Mutating a minibinder against NusA

The target was the probable transcription termination protein NusA.

Target sequence: MARIKYNLDVIKYISLFESLTGAKVKDCIVNDNIIFIVHENEMGKAIGKQGSNIKRVENTLKKKIRLIEFNNDVLQFVQNLIYPLKAKEIKEEEGMINIYCADVKTKGLLIGRDRHNINSIKGIVKRYFDVTEVKVA

Starting binder sequence: GPEARARREMREIARIPDPDEALEEALSTQAIVLRQATRENIRPLFAVLTEEFEAGILPRLTSPESLQAAREGAAVFASMVARQ

Co-folded model of the target and the binder:
């Protein structure tokens, strides 16, 4: 509870999203895009029939939206975070999350330019889980 | 319980010397508490949070921007409660 602080913009984004979609939002993170983390089993409501709900949200906010489904299992949450990229295997080892990729292309995409993507993934994971590091192996 | 904890948190926030910082913390705390509330306790929690905000935070606000933010926050919180 005390680890996350919401500014007014985030409070308003969450309220709008839940109002338009009926989906329960766990969190909203504003980076380059607006990231909505929805509770488990809420993705259907968030997206809506033929994407109708997410289209309404994007049209109203005039911003790119990314949807991520929360899961209490950190390994499943990381899989959700990296979608549509697929890891060969994801392991938690002594408070560290290791993402194993089958090929160099997937590894490069997960890391991203200047490590931007992997650092973003790490920052998001650390909001909800007590992990020290997230690495691409 | 949850109402007593919410009251204590809001009263501690009201003691923050900078009124704009107090406003930001109060809005965040109200959002967190109401989002974690159950169908059964959300209305009593909303009443406590509103009471403490109006007593300890709202009177300290002097700028049009802060007063508008307080009004926008209140509307959001009322909407959250109504959807339960």
């Amino acid at each position: 509870m005390a680890r996350i602080k919401y500014n007014l913009d985030v409070i308003k984004y969450i309220s709008l999203f839940e109002s338009l979609t009926g989906a329960k939002v766990k969190d909203c993170i504003v980076n380059d895009n607006i990231i909505f983390i929805v509770h488990e089993n809420e993705m259907g409501k968030a997206i809506g029939k033929q994407g109708s709900n997410i289209k309404r949200v994007e049209n109203t906010l005039k911003k790119k939206i990314r949807l991520i489904e929360f899961n209490n299992d950190v390994l499943q949450f990381v899989q959700n975070l990296i979608y549509p990229l697929k890891a060969k295997e994801i392991k938690e080892e002594e408070g560290m999350i290791n993402i194993y990729c089958a090929d160099v292309k997937t590894k490069g995409l997960l890391i991203g330019r200047d490590r931007h993507n992997i650092n973003s993934i790490k920052g998001i994971v650390k909001r909800y889980f007590d992990v020290t590091e997230v690495k691409v192996a | 319980g949850p109402e007593a904890r919410a009251r204590r948190e809001m009263r501690e926030i009201a003691r923050i010397p900078d009124p704009d910082e107090a406003l930001e913390e109060a809005l965040s705390t109200q959002a967190i508490v109401l989002r974690q509330a159950t169908r059964e306790n959300i209305r009593p929690l909303f009443a406590v949070l509103t009471e403490e905000f109006e007593a300890g935070i709202l009177p300290r606000l002097t700028s049009p921007e802060s007063l508008q933010a307080a009004r926008e926050g209140a509307a959001v919180f009322a909407s959250m409660v109504a959807r339960q």

Nothing was measured at the bench; every structure and every change in binding below is a computed prediction.

The first design gave the binder Asp20Glu/Gln36Glu, and the predicted consequence was roughly preserved binding. Both positions lay in helix 2, and neither held a steady contact with NusA before or after, which probably explained the tolerance. A salt bridge appeared elsewhere, between binder Glu9 and target Arg3, but the starting binder remained the working design.

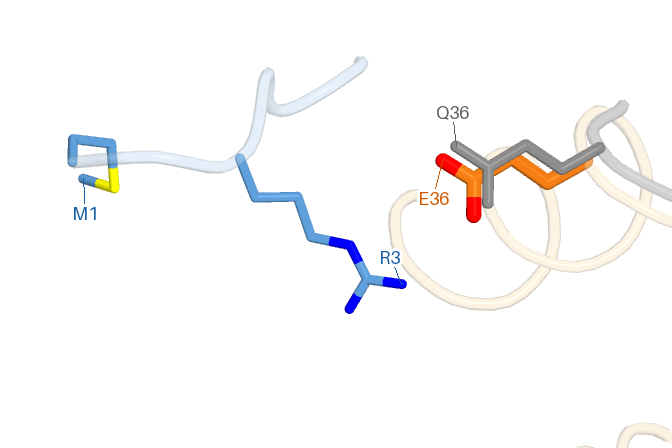
Gln36Glu is shown with target Met1 and Arg3, with the old side chain in gray, the new one in orange and target residues in blue. Here and below, any dashes link polar atoms that lie close in one sampled model; a bond that most other predictions lack is treated as absent in the text.

Ala31Glu/Arg35Thr, also in helix 2, was classed by prediction as strongly affinity-reducing. Binder Ala31 had rested against target Ile11, while binder Arg35 had packed against target Ile14, paired with Glu18 and hydrogen-bonded to the backbone of Val25. The mutant could not be placed reliably on NusA, but a charge beside a hydrophobic residue and a lost salt bridge were both plausible costs.

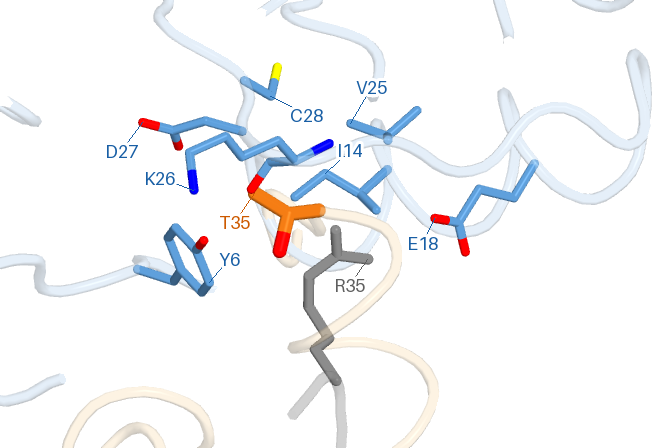
Arg35Thr is overlaid on the working design's pose, with target Ile14, Glu18 and Val25.

Were the binder to take on Arg35Trp/Gly73Val, the expected result would be a large loss of binding. No dependable complex emerged. Tryptophan could not replace arginine's charge opposite target Glu18, and valine may have crowded the spot in helix 4 where binder Gly73 had grazed target Leu8.

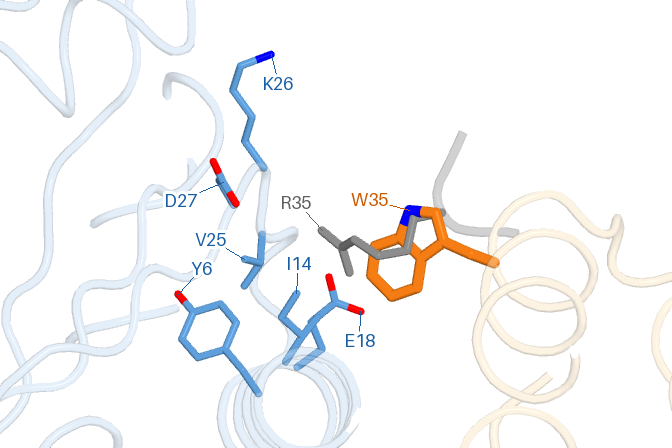
Arg35Trp is shown with target Tyr6, Ile14, Glu18 and Val25.

For Ala31Ile/Arg35Tyr, the modelled consequence was greatly weakened binding. The pair put a branched side chain at the position facing target Ile11 and removed the positive partner of target Glu18. With the new binding geometry uncertain, either change could have been responsible.

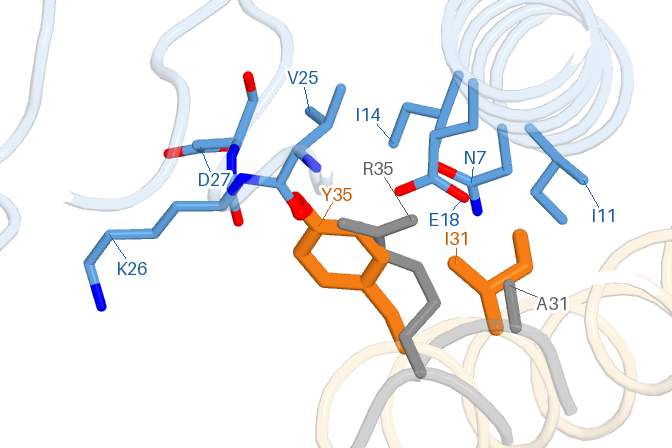
Ala31Ile/Arg35Tyr is shown with target Ile11, Ile14, Glu18 and Val25.

Ile32Leu/Arg35Trp was predicted to be affinity-reducing. Binder Ile32 had lain against target Tyr6, and leucine kept its hydrophobic character in a different shape. The mutant's contacts were unresolved, although losing the charge of binder Arg35 was again a reasonable suspect.

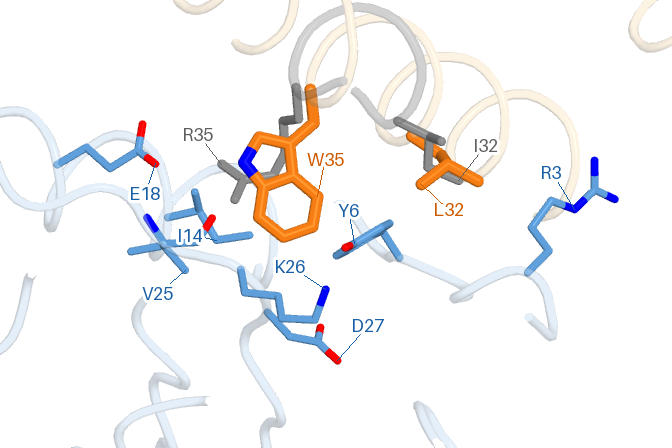
Ile32Leu/Arg35Trp is shown with target Arg3, Tyr6, Ile14 and Glu18.

If the binder carried Ala31Lys/Ile32Thr, the computed result would be much poorer binding. Both mutations made nonpolar positions more polar, one facing target Ile11 and the other target Tyr6. Burying a lysine is usually costly, but there was no trustworthy arrangement of the complex against which to check that explanation.

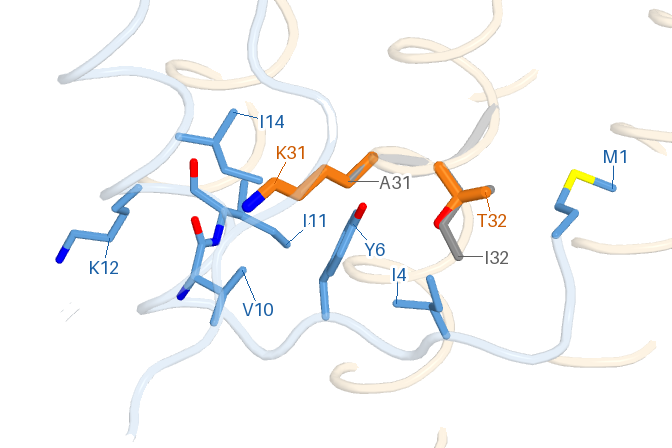
Ala31Lys/Ile32Thr is overlaid on the working design's pose, with target Tyr6, Ile11 and Ile14.

The predicted consequence of Ile32Thr/Leu67Lys was weakened binding. Binder Leu67, in helix 4, had made no lasting target contact, and threonine offered target Tyr6 less hydrophobic surface than isoleucine. The mutant's placement was uncertain, and the two effects could not be separated.

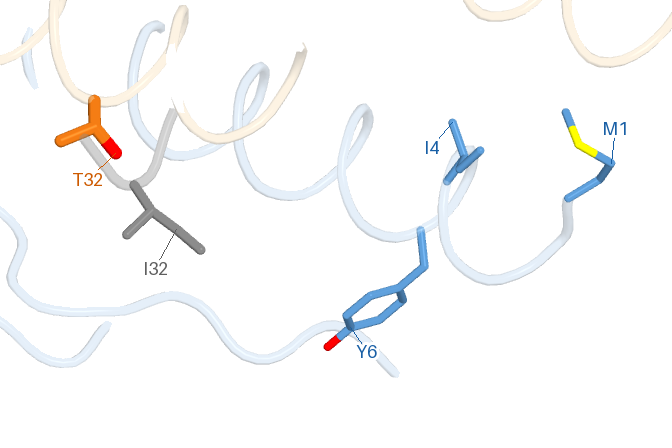
Ile32Thr is shown with target Met1, Ile4 and Tyr6.

Ala31Phe/Ile32Thr was classed by prediction as strongly affinity-enhancing. Where binder Ala31 had reached only target Ile11, the phenylalanine ring lay against target Tyr6, Ile11 and Ile14, apparently filling a hydrophobic patch that a methyl group had left underused. Binder Thr32 now met target Arg3 instead of Tyr6, and binder Arg35 gave up its packing against target Ile14.

Ile32Thr had already appeared in two unfavorable designs, so the ring was the likelier source of the gain, though it was never tested alone. Both mutations were carried forward into the working design.

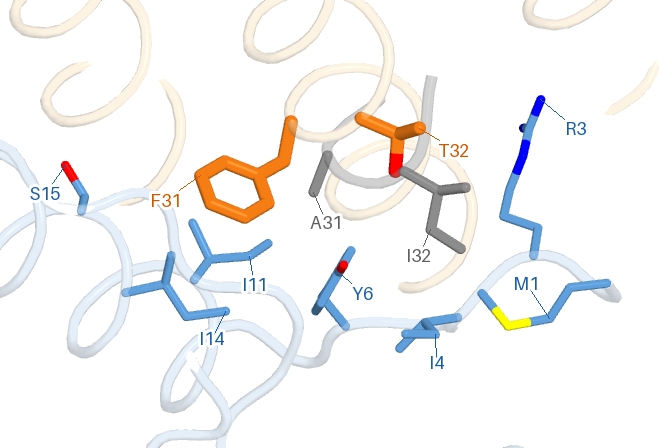
Ala31Phe/Ile32Thr is shown with target Arg3, Tyr6, Ile11 and Ile14.

Were this working design to take on Glu9Leu/Glu24Gly, a large loss of binding would be expected. Binder Glu9, in helix 1, had formed a salt bridge with target Arg3 that leucine could not make. Binder Glu24 had only brushed target Lys5 and Tyr6, but glycine's flexibility may have destabilized helix 2. No reliable complex was available to distinguish these ideas.

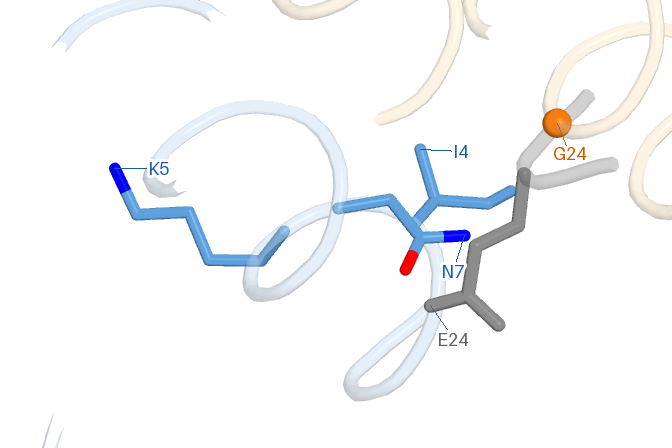
Glu24Gly is shown with target Ile4, Lys5 and Asn7.

Glu24Leu/Arg35Asn had the computed consequence of sharply weakened binding. Binder position 24 stayed at the fringe of the interface. Binder Arg35 had supplied a salt bridge to target Glu18 and hydrogen bonds to target Tyr6 and the Val25 backbone, whereas asparagine merely skimmed target Glu18 and Lys24. It seemed to lack both the reach and the charge for that site.

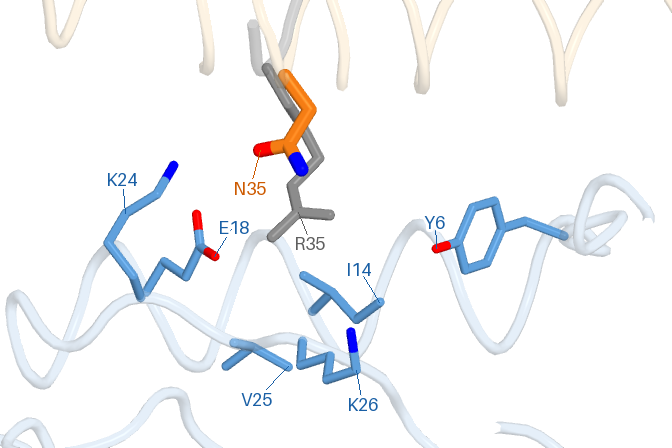
Arg35Asn is shown with target Tyr6, Glu18, Lys24 and Val25.

The prediction marked Phe31Val/Phe77Val as strongly affinity-reducing. Valine was probably too small to span target Tyr6, Ile11 and Ile14 as binder Phe31 had. Binder Phe77, in helix 4, had touched target Ile11 only lightly, but may have supported the binder's own fold. The new contacts could not be assigned with confidence.

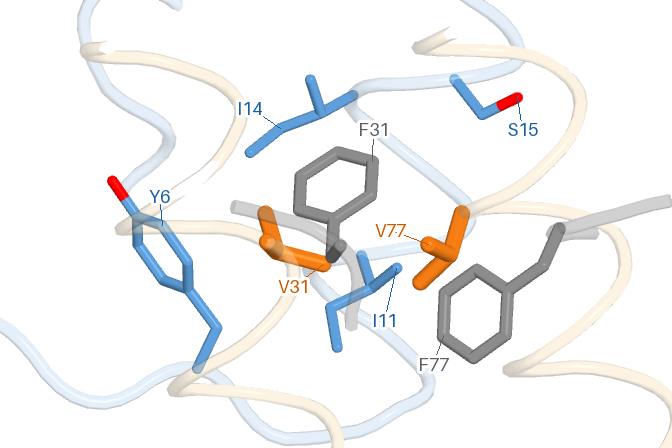
Phe31Val/Phe77Val is shown with target Tyr6, Ile11, Ile14 and Ser15.

If the binder adopted Phe31Tyr/Arg35Asp, the modelled result would be a steep drop in binding. Tyrosine added a hydroxyl to a ring that had sat on a hydrophobic patch, and aspartate reversed the charge facing target Glu18. Repulsion and a poorly accommodated polar group were both possible, though the mutant had no well-defined placement.

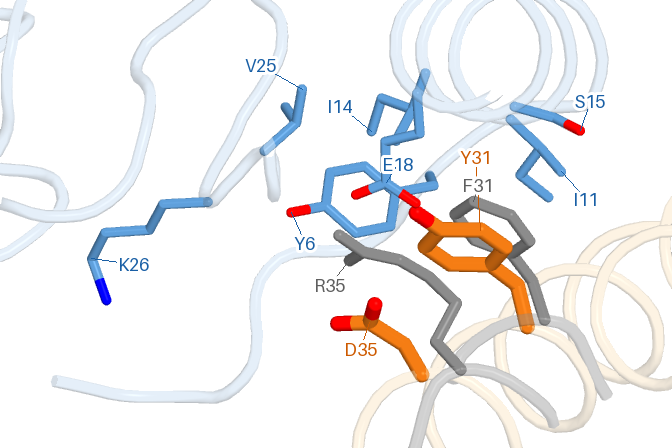
Phe31Tyr/Arg35Asp is shown with target Tyr6, Ile11, Ile14 and Glu18.

For Leu27Glu/Arg83His, the predicted consequence was greatly weakened binding. Binder position 27, in helix 2, still grazed target Leu8 and Ile11, but now brought a charge near those nonpolar side chains. In helix 4, binder Arg83 had rested against target Ser19, while histidine found no steady partner. Both changes may have contributed.

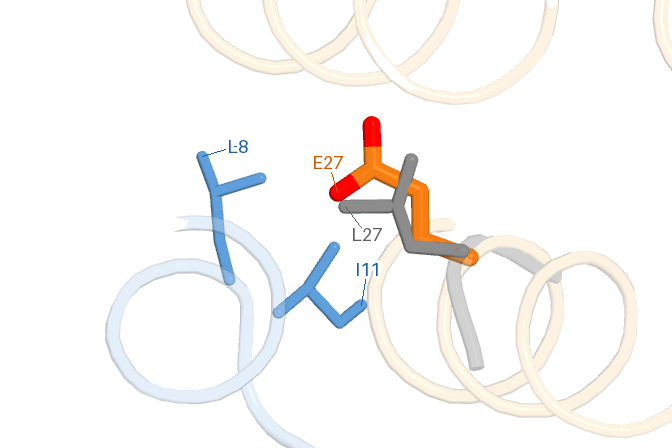
Leu27Glu is shown with target Leu8 and Ile11.

Glu9Asp/Ser28Trp was computed to be roughly affinity-neutral. Binder Ser28, in helix 2, had nestled against target Tyr6 and hydrogen-bonded to its backbone; tryptophan instead lay against target Asn7, Val10 and Ile11, and the binder shifted. The salt bridges to target Arg3 and Lys5 disappeared, as did the packing of binder Phe31 against target Tyr6. In exchange, binder Glu24 engaged target Arg3 and Asn7, and binder Arg83 hydrogen-bonded to target Ser19. Gains and losses apparently balanced, and the working design stayed as it was.

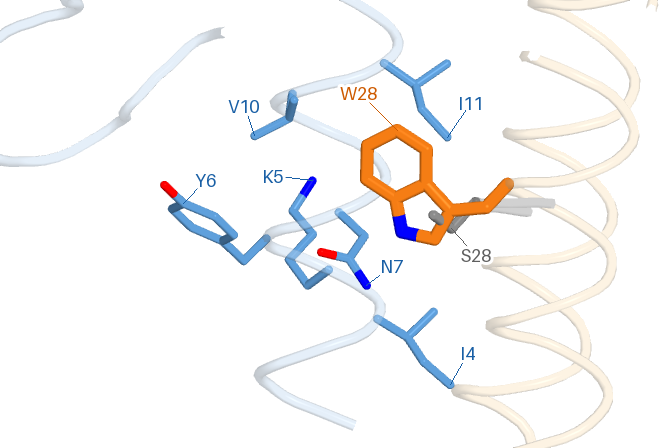
Ser28Trp is shown with target Tyr6, Asn7, Val10 and Ile11.

Were the binder to take on Arg35Lys/Gln36Glu, the predicted result would be an improvement in binding. Lysine, still long and positive, kept the salt bridge to target Glu18 and the hydrogen bond to the target Val25 backbone, and it packed against target Tyr6 where arginine had made a hydrogen bond. Binder position 36 remained without a steady contact. This pointed toward lysine without isolating its effect, and both mutations joined the working design.

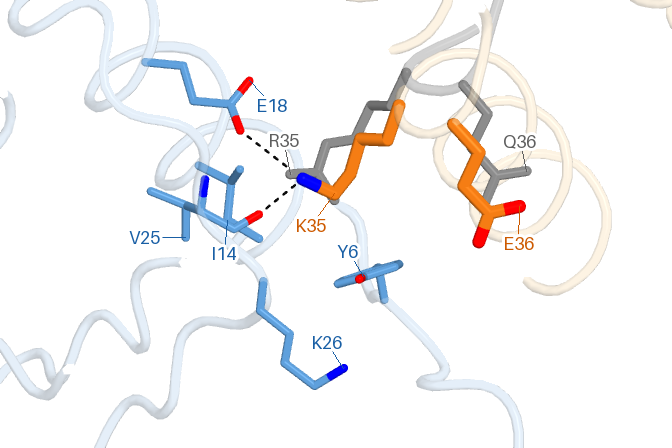
Arg35Lys/Gln36Glu is shown with target Tyr6, Glu18 and Val25.

The modelled consequence of Glu72Gln/Val76Met, in helix 4, was much weaker binding. Binder Glu72 had lain against target Leu8 and formed a salt bridge with target Lys12; glutamine made only a hydrogen bond to that lysine. Binder Met76 kept valine's contact with target Ile11 and also reached Lys12. The lost charge pairing, the added bulk or both may have been to blame.

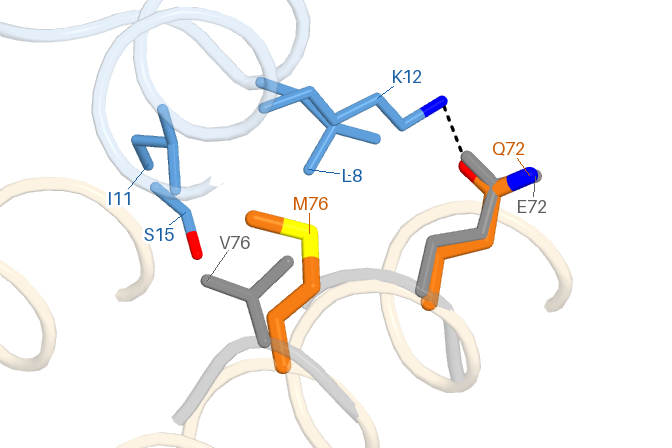
Glu72Gln/Val76Met is shown with target Leu8, Ile11, Lys12 and Ser15.

Glu24Lys/Phe31Trp was predicted to be strongly affinity-reducing. Tryptophan covered target Tyr6, Ile11 and Ile14 as phenylalanine had, while binder position 24 lost its faint contact with target Tyr6. Binder Val76 gained packing against target Ser15, and binder Arg83 lost its packing against target Ser19. These modest differences did not explain so large a decline.

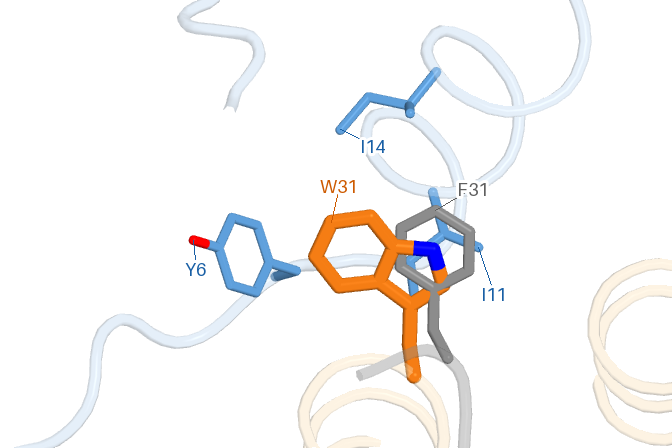
Phe31Trp is shown with target Tyr6, Ile11 and Ile14.

If helix 2 carried Ser28Asn/Thr29Trp, the expected result would be a large loss of binding. Asparagine gave up serine's packing and backbone hydrogen bond with target Tyr6 and only skimmed target Asn7 and Ile11. Tryptophan lost threonine's light touch on target Arg3. Binder Glu72 gained packing against target Lys12, but apparently too little to compensate.

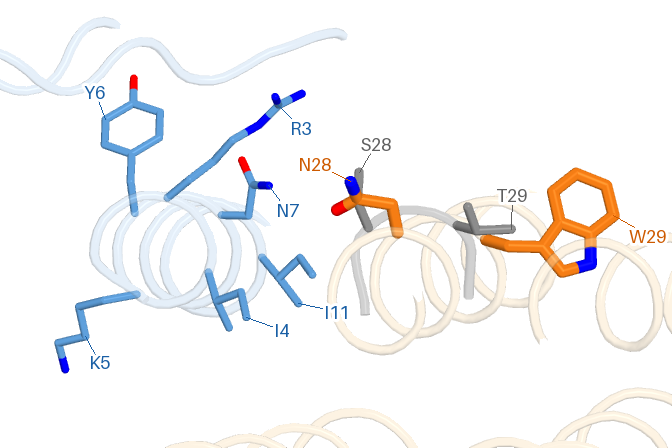
Ser28Asn/Thr29Trp is shown with target Arg3, Tyr6, Asn7 and Ile11.

Lys35Tyr/Phe77Val had the computed consequence of greatly weakened binding. Tyrosine spread over target Ile14, Glu18, Lys24 and Val25 and made hydrogen bonds there, but the salt bridge to Glu18 was gone. Valine lost the light contact with target Ile11. Elsewhere, binder Thr32 and Glu72 gained packing, binder Arg83 lost its packing against target Ser19, and binder Arg5 approached the like-charged target Arg3. The added contacts may have been outweighed by poorer charge pairing or by a looser binder fold without Phe77.

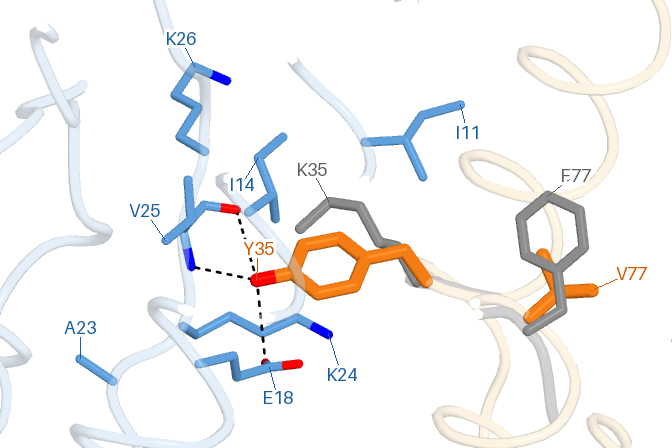
Lys35Tyr/Phe77Val is shown with target Ile11, Ile14, Glu18, Lys24 and Val25.

The best design overall carried Ala31Phe/Ile32Thr/Arg35Lys/Gln36Glu. It was predicted to bind far better than the starting binder, with a confidently modelled interface.

Final binder sequence: GPEARARREMREIARIPDPDEALEEALSTQFTVLKEATRENIRPLFAVLTEEFEAGILPRLTSPESLQAAREGAAVFASMVARQ

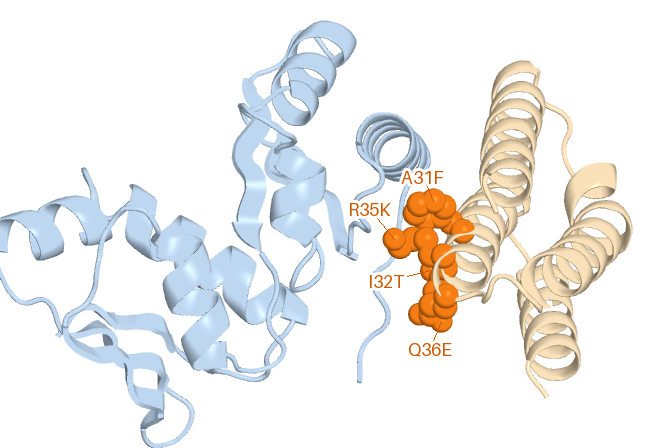
The whole final complex is shown with NusA in pale blue, the binder in pale orange and the side chains that differ from the start as orange spheres.

The predictions favored a hydrophobic center bordered by complementary charges, presented mainly by binder helices 2 and 4. At the center, they favored phenylalanine at binder position 31 against target Tyr6, Ile11 and Ile14, with binder Val76 also on Ile11 and binder Thr32 against target Arg3. Binder Ser28 supplied a small hydrogen-bonding side chain for the target Tyr6 backbone, although a design with tryptophan there was tolerated in a shifted pose.

Around that center, they favored a long, positive side chain at binder position 35, lysine in the best design, reaching target Glu18 and the Val25 backbone. Binder Arg83 also paired with target Glu18, while the acidic binder residues Glu9, Glu25 and Glu72 met target Arg3, Lys5 and Lys12, respectively.

Since mutations came in pairs, the things to avoid remained inferences: a neutral or acidic residue at binder position 35, charges at positions 27 and 31, loss of the acid at position 72, a smaller residue in place of Phe77, and replacement of Phe31, even by another aromatic. Extra contacts alone were no guarantee of better predicted binding.